The target is cytidine deaminase from Bacillota.

Target sequence: MATTELIDLAVQASKNAYVPYSHFPIGAVLVAKDGRVFTGVNVENASFGLTNCGERTAIFKAVSEGALDFEELIVYGETEKPISPCGACRQVMAEFFAEDLKVTLVAKDKSTVVMTVKELLPYSFTDLT

Starting nanobody, numbered sequentially along the chain: QVQLVESGGGSVQAGGSLRLSCVASGDTFNLKQFGWFRQAPGKEREGVAALIKNVDFTYYADSVKGRFTVSLDNAKNTVYLQMNSLKPEDTALYYCAADDSDVIYGLRAELYKYWGQGTQVTVSA

Structure prediction before any mutation:
């Protein structure tokens, strides 16, 4: 799938978000190198520390299915500027993704910013020696 | 256990239209995604279109975008491929495929579990 089609998939997936507290749906699409595609949406909890972001939902689904080698991640939010992942999601990306993996961040008008995992979390905890 | 039966193939002049049907029977309630694939003589099988039910999403090979439309009649357990503006290059044996996995396969034929026997489409110049 081309990136524009993955963006449209992320938009469609976001309609399944469970967001009764924020009303802010996120759709994520994770592409494995073996061609499998994993969607994720934010799933909120009344205890906000138990909320799971769309990015992490997609990553945990993929890892639980045995996919560990990834091509790209798309993250869509209904925001004026391309969505900014939270710090927890950036740390989870650093755990499972190559530093140079492209993350496409998508606004409601489908404008994008592309960043690498390294750019999202420089000098990450996984790199300390 | 799922059975897929394609129909609607035939011969048509270039520029014409055909609609293929794929009727699913058996344990169909868990089917999550459908694909159309084709194979011309002496060529590898290629993906044509896919439909992913739970996100209401359709995807097409570049060679058929704007000419082909995949749809699902859930009440009839039938997947359609509407083929418009047909070209001689569209001549192939067309297969329906389905899978009950929540993981999206798109046009990756090797990942689909259930397959039909195929229906021939021939497009003359």
């Amino acid at each position: 799938m081309a990136t524009t089609e993955l963006i449209d998939l992320a938009v469609q997936a976001s309609k399944n978000a469970y967001v009764p507290y924020s009303h802010f749906p996120i759709g994520a699409v994770l592409v494995a190198k073996d061609g499998r595609v994993f969607t994720g949406v934010n799933v909120e909890n009344a205890s906000f520390g138990l909320t799971n972001c769309g990015e992490r939902t997609a990553i945990f689904k993929a890892v639980s299915e045995g996919a560990l080698d990834f091509e790209e991640l798309i993250v869509y939010g209904e925001t004026e500027k391309p969505i900014s992942p939270c710090g927890a999601c950036r740390q989870v990306m650093a755990e499972f993704f190559a530093e140079d993996l492209k993350v496409t961040l998508v606004a409601k008008d489908k404008s994008t910013v592309v960043m690498t995992v390294k750019e999202l979390l420089p000098y990450s905890f996984t790199d300390l020696t | 256990q799922v059975q897929l039966v394609e129909s609607g193939g035939g011969s048509v002049q270039a520029g014409g239209s055909l609609r293929l049907s794929c009727v699913a029977s058996g344990d169909t309630f868990n089917l999550k995604q459908f694909g159309w694939f084709r194979q011309a003589p002496g060529k590898e099988r290629e993906g044509v279109a896919a439909l992913i039910k739970n996100v209401d999403f359709t995807y097409y090979a570049d060679s058929v975008k704007g000419r082909f439309t995949v749809s699902l009649d859930n009440a009839k357990n039938t997947v359609y491929l509407q083929m418009n503006s047909l070209k001689p290059e569209d001549t192939a044996l067309y297969y329906c495929a389905a899978d009950d996995s929540d993981v999206i396969y798109g046009l990756r034929a090797e990942l689909y579990k259930y397959w039909g026997q195929g229906t021939q489409v021939t497009v003359s110049a």

All structures and outcomes here come from computer prediction, and no binding has been measured.

Problem: The starting nanobody is the first template. Its V55, in CDR2, packs against target A13 and makes a backbone hydrogen bond to target Q12. What does V55W do?

Solution: The swap is expected to reduce affinity. W55 lies against target L9, Q12, A13 and T39, but the hydrogen bond is gone. The bulky ring probably pushes the loop away from its position on the target helix. V55 stays.

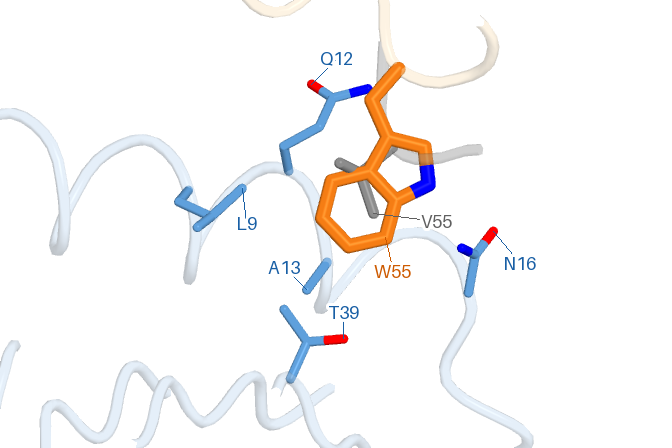
V55W near target L9, Q12, A13, N16 and T39, with the old side chain gray, the new one orange and target residues blue. Here and below, any dashes link polar atoms that lie close in one sampled model; a bond that most other predictions lack is treated as absent in the text.

Problem: Binder F29, in CDR1, has no lasting contact with the target. How does F29S fare?

Solution: Predicted affinity is essentially unchanged. S29 does not engage the target either, although binder Y105 now rests on target R36. Trading an aromatic ring for a small polar group seems to matter little away from the interface. The template keeps F29.

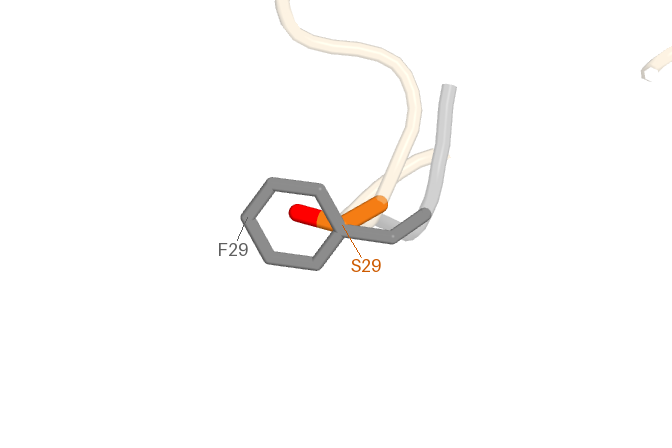
F29S, with no target residue near enough to draw.

Problem: Binder Y59, in CDR2, lies against target M1 and E5. What follows from Y59W?

Solution: This swap is expected neither to help nor to hurt. W59 keeps M1 but loses E5, and binder Y105 again meets target R36. The larger ring appears to be tolerated without offering anything extra, and it is not adopted.

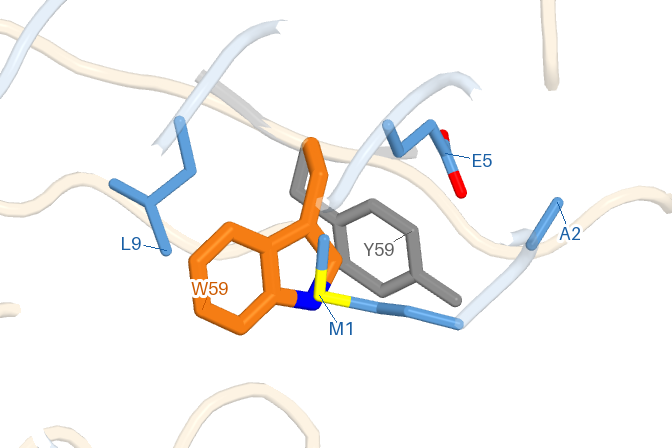
Y59W beside target M1, A2, E5 and L9.

Problem: With binder Y59 still covering target M1 and E5, what happens in the design Y59T?

Solution: Little change in affinity is expected. T59 hydrogen bonds to E5 and binder F57 picks up M1, but the tyrosine's packing disappears, as does a salt bridge from binder framework residue K65 to E5. Gains and losses may cancel. The template is unchanged.

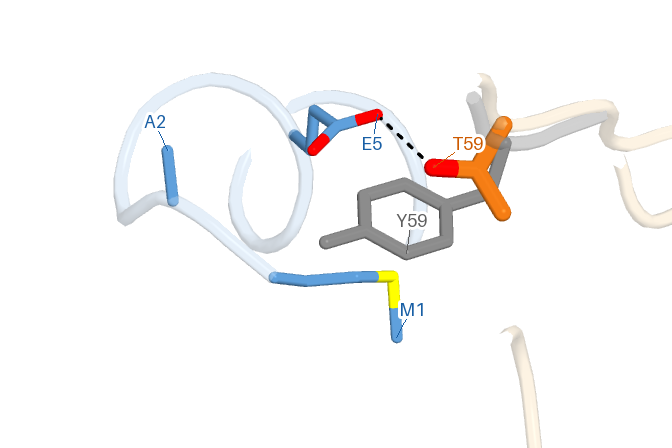
Y59T beside target M1, A2 and E5.

Problem: In CDR3, binder R108 hydrogen bonds to the backbone of target D34 and leans on target G35. What is the effect of R108K?

Solution: Lysine is expected to enhance affinity. K108 keeps the positive charge and the G35 contact while giving up the hydrogen bond. Binder Y105 settles on target R36, but it also did so in designs that gained nothing, so the contacts do not explain the improvement. This design becomes the template.

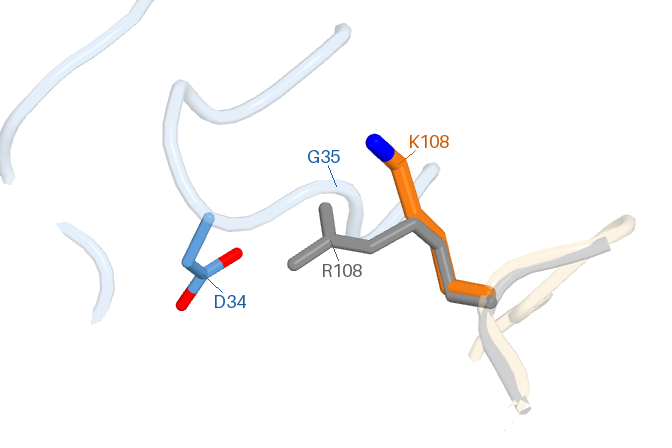
R108K next to target D34 and G35.

Problem: Binder Y105, in CDR3, now rests on target R36. How does Y105W compare?

Solution: It is expected to hurt badly. W105 still touches R36, so the contacts give no clear cause. Aromatic rings often stack well on arginine, but the larger indole may fit this spot poorly, or the tyrosine hydroxyl may be missed. Y105 is retained.

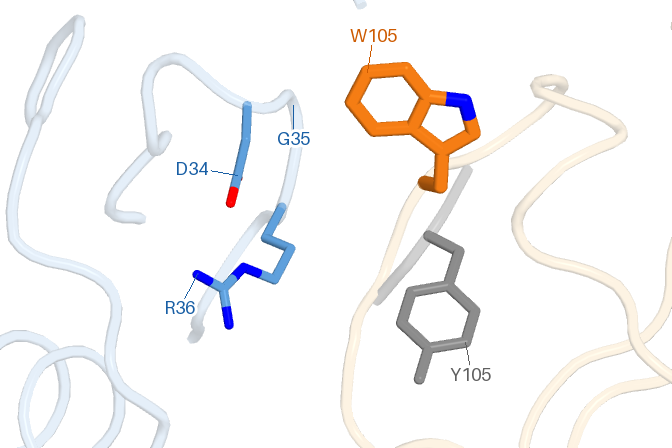
Y105W near target D34, G35 and R36.

Problem: Binder G106, in CDR3, has no side chain and no consistent contact with the target. What comes of G106F?

Solution: The swap is expected to help. F106 reaches target M1, L9 and V37, and probably covers a hydrophobic patch that glycine left open. Binder D62 also no longer sits close to the similarly charged target E5, which may ease repulsion. The template now carries R108K+G106F.

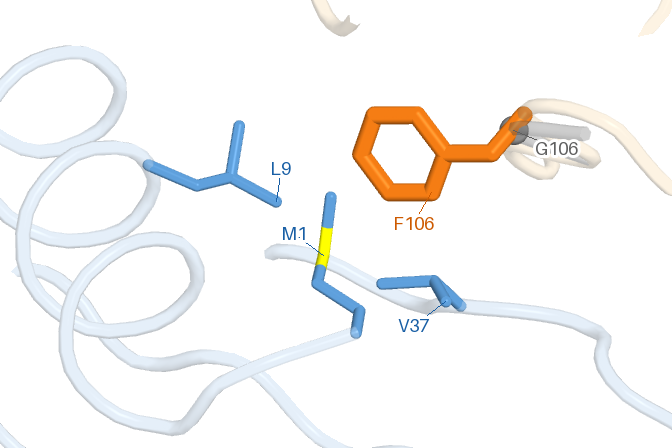
G106F with target M1, L9 and V37.

Problem: Binder V103, in CDR3, sits against R36 and F38 on a target strand. Does V103T change anything?

Solution: Affinity is expected to stay about level. T103 touches the same residues. Threonine has nearly the branched shape of valine, which suggests that this site can accept a hydroxyl when the shape is preserved. The template keeps V103.

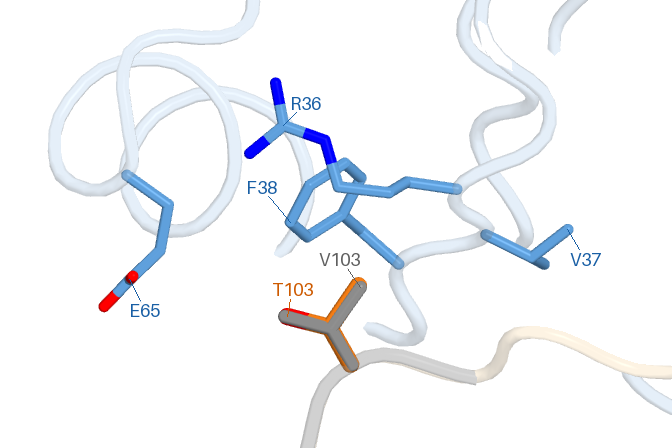
V103T near target R36, V37, F38 and E65.

Problem: Binder E110, in CDR3, makes no regular contact with the target. What does E110Q do?

Solution: No appreciable effect is expected. Q110 likewise stays clear of the target, so the negative charge removed here probably contributes little to the interface. The swap is not carried forward.

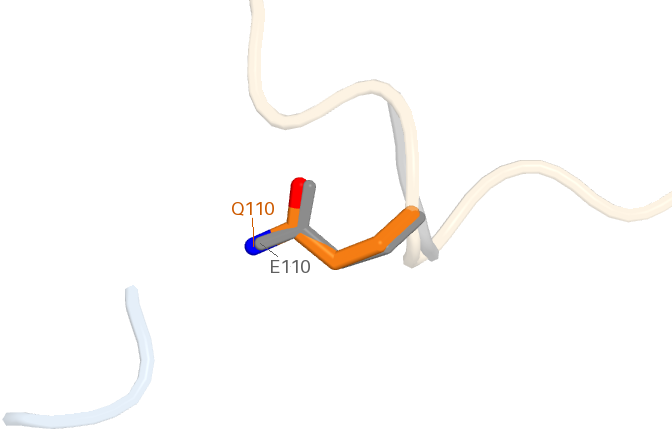
E110Q, with no target residue within drawing range.

Problem: Binder I104, in CDR3, packs against target L9 and V37, and its backbone hydrogen bonds to the backbone of V37. How does I104Q fare?

Solution: Glutamine is expected to reduce affinity sharply. The backbone bond survives and binder F57 gains target M1, but the packing at position 104 is lost. A polar amide is likely a poor partner for these hydrophobic side chains. I104 stays.

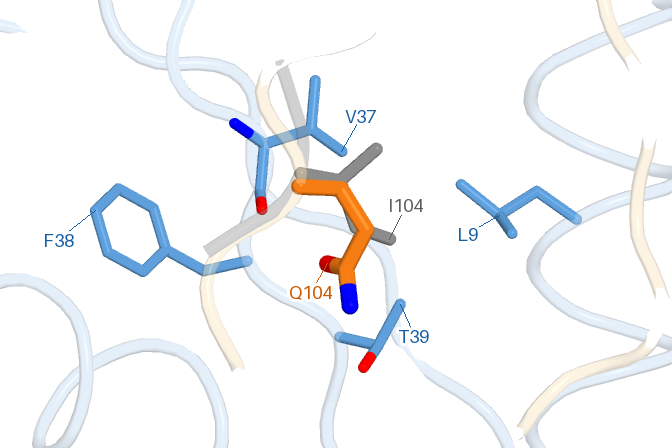
I104Q among target L9, V37, F38 and T39.

Problem: Starting again from binder I104, with its packing on target L9 and V37 and its backbone bond, what does I104S bring?

Solution: A large loss of affinity is expected here too. S104 keeps the backbone bond and touches V37, and binder F57 again meets target M1, but the L9 contact is missing. Serine seems too small and polar to replace isoleucine, even with the backbone still paired. The template stands.

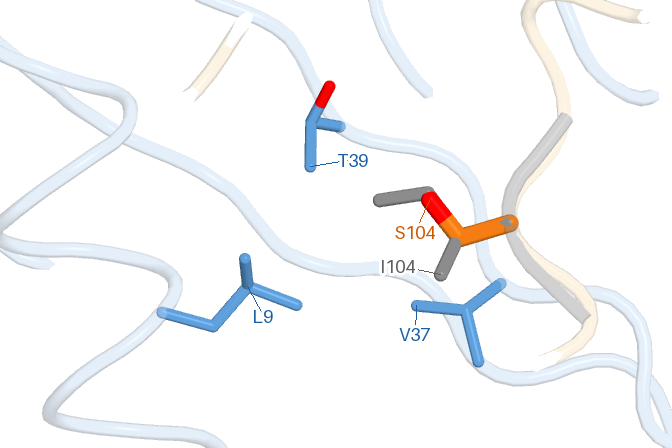
I104S among target L9, V37 and T39.

Problem: In the current template, binder V55 packs against target L9 and A13 and keeps its backbone hydrogen bond to target Q12. What happens with V55A?

Solution: Alanine is expected to hurt a great deal. A55 only grazes L9 and Q12, without the earlier packing or hydrogen bond. Together with the tryptophan design, this suggests that the site needs a side chain of about valine's size to seat the loop. V55 is kept.

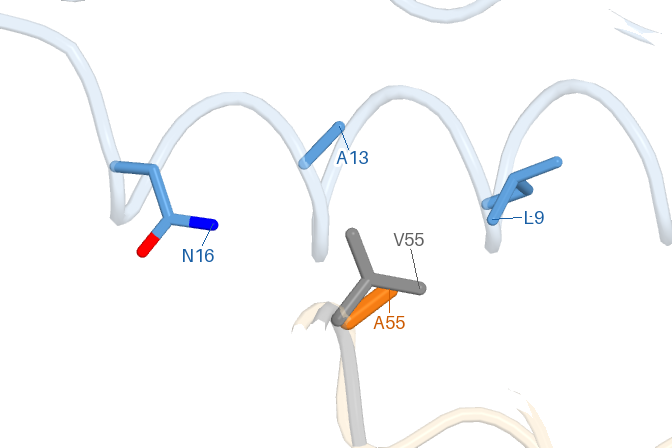
V55A facing target L9, A13 and N16.

Problem: Binder I104 still lies on target L9 and V37, with its backbone bonded to V37. What is the result of I104T?

Solution: This design is expected to reduce affinity severely. The prediction cannot place it on the target reliably, so no new contacts can be described. Threonine branches like isoleucine but is smaller and polar, and all the swaps tried here point to a need for hydrophobic bulk. I104 remains.

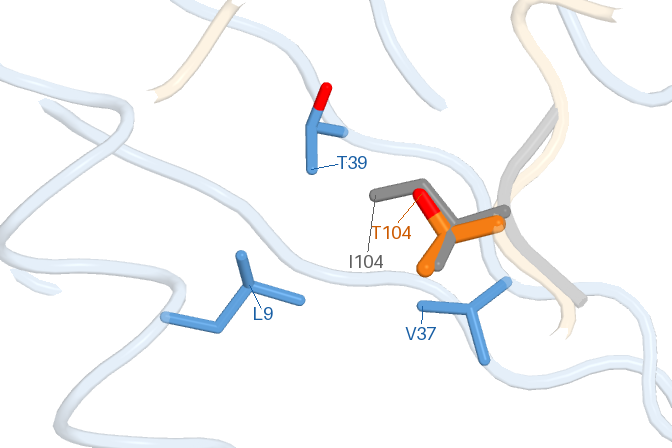
I104T with target L9, V37 and T39.

Problem: Binder Y59 continues to rest on target M1 and E5. How does Y59H compare?

Solution: Histidine is expected to enhance affinity. H59 keeps the packing on both residues and adds a hydrogen bond to E5, which binder F57 now touches as well. On the earlier template, tryptophan offered only packing and threonine only the hydrogen bond, so combining the two is the likely advantage. The template becomes R108K+G106F+Y59H.

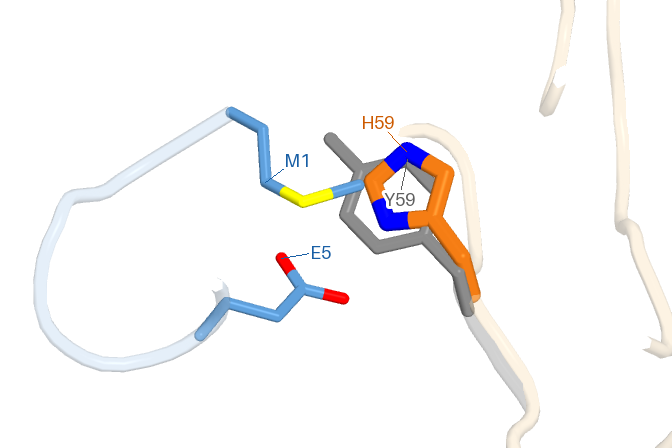
Y59H beside target M1 and E5.

Problem: Binder Y105 lies against target R36. What follows from Y105V?

Solution: The swap is expected to hurt. V105 has no persistent contact with the target, probably because it is too short to reach R36. Since tryptophan reaches R36 and also fares poorly, the particular fit of tyrosine appears to matter. Y105 stays.

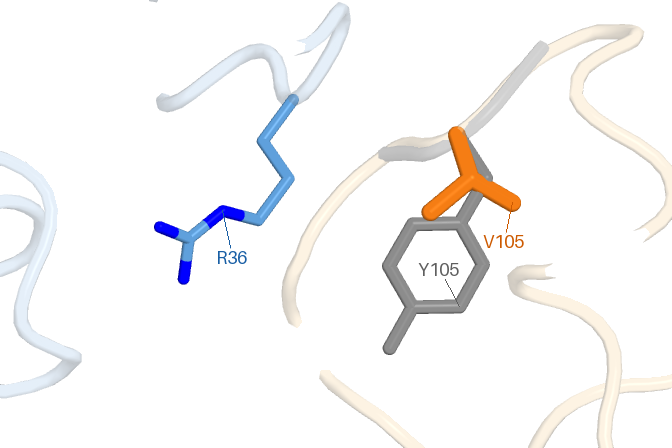
Y105V near target R36.

Problem: Binder F57, in CDR2, spans E5, D8 and L9 on the target helix. What does F57M do?

Solution: Methionine is expected to reduce affinity. M57 keeps E5 and L9 but loses D8. The binder also loses its backbone hydrogen bonds from N54 to target N16 and from V55 and D56 to target Q12. The flat, rigid ring may steady the whole loop in a way that a flexible chain cannot. F57 is retained.

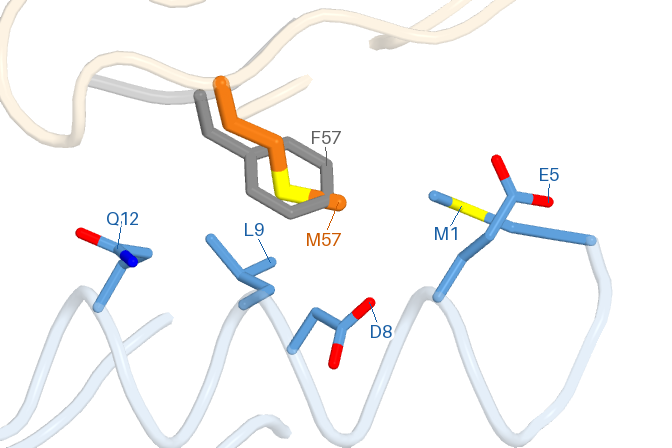
F57M along target M1, E5, D8, L9 and Q12.

The best design overall is R108K+G106F+Y59H. It is expected to bind far better than the starting nanobody, and its interface is predicted with confidence.

Final sequence: QVQLVESGGGSVQAGGSLRLSCVASGDTFNLKQFGWFRQAPGKEREGVAALIKNVDFTHYADSVKGRFTVSLDNAKNTVYLQMNSLKPEDTALYYCAADDSDVIYFLKAELYKYWGQGTQVTVSA

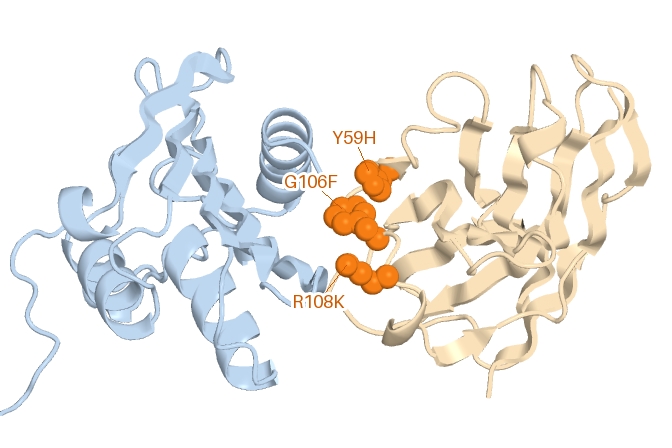
The final complex, with the target pale blue, the binder pale orange and the side chains changed by R108K+G106F+Y59H as orange spheres.

The predictions favor a binder that covers the hydrophobic patch around target L9 and V37. In CDR3, this calls for I104, which combines nonpolar packing with a backbone bond to V37, and for F106, which extends the cover to target M1. Along the neighboring target residues, they favor tyrosine at binder position 105 against R36 and lysine over arginine at 108 beside G35, while position 103 accepts valine or threonine.

In CDR2, they favor a compact valine at 55 against target L9 and A13, a phenylalanine at 57 along the helix, and a histidine at 59 that both packs and hydrogen bonds to target E5. The backbone bonds from binder residues 54 to 56 to target Q12 and N16 appear worth preserving.

The swaps to avoid, by these predictions, are polar residues at binder position 104, much larger or smaller ones at 55, tryptophan or valine at 105, and methionine at 57. Those tried at 29 and 110, which do not touch the target, are expected to make little difference.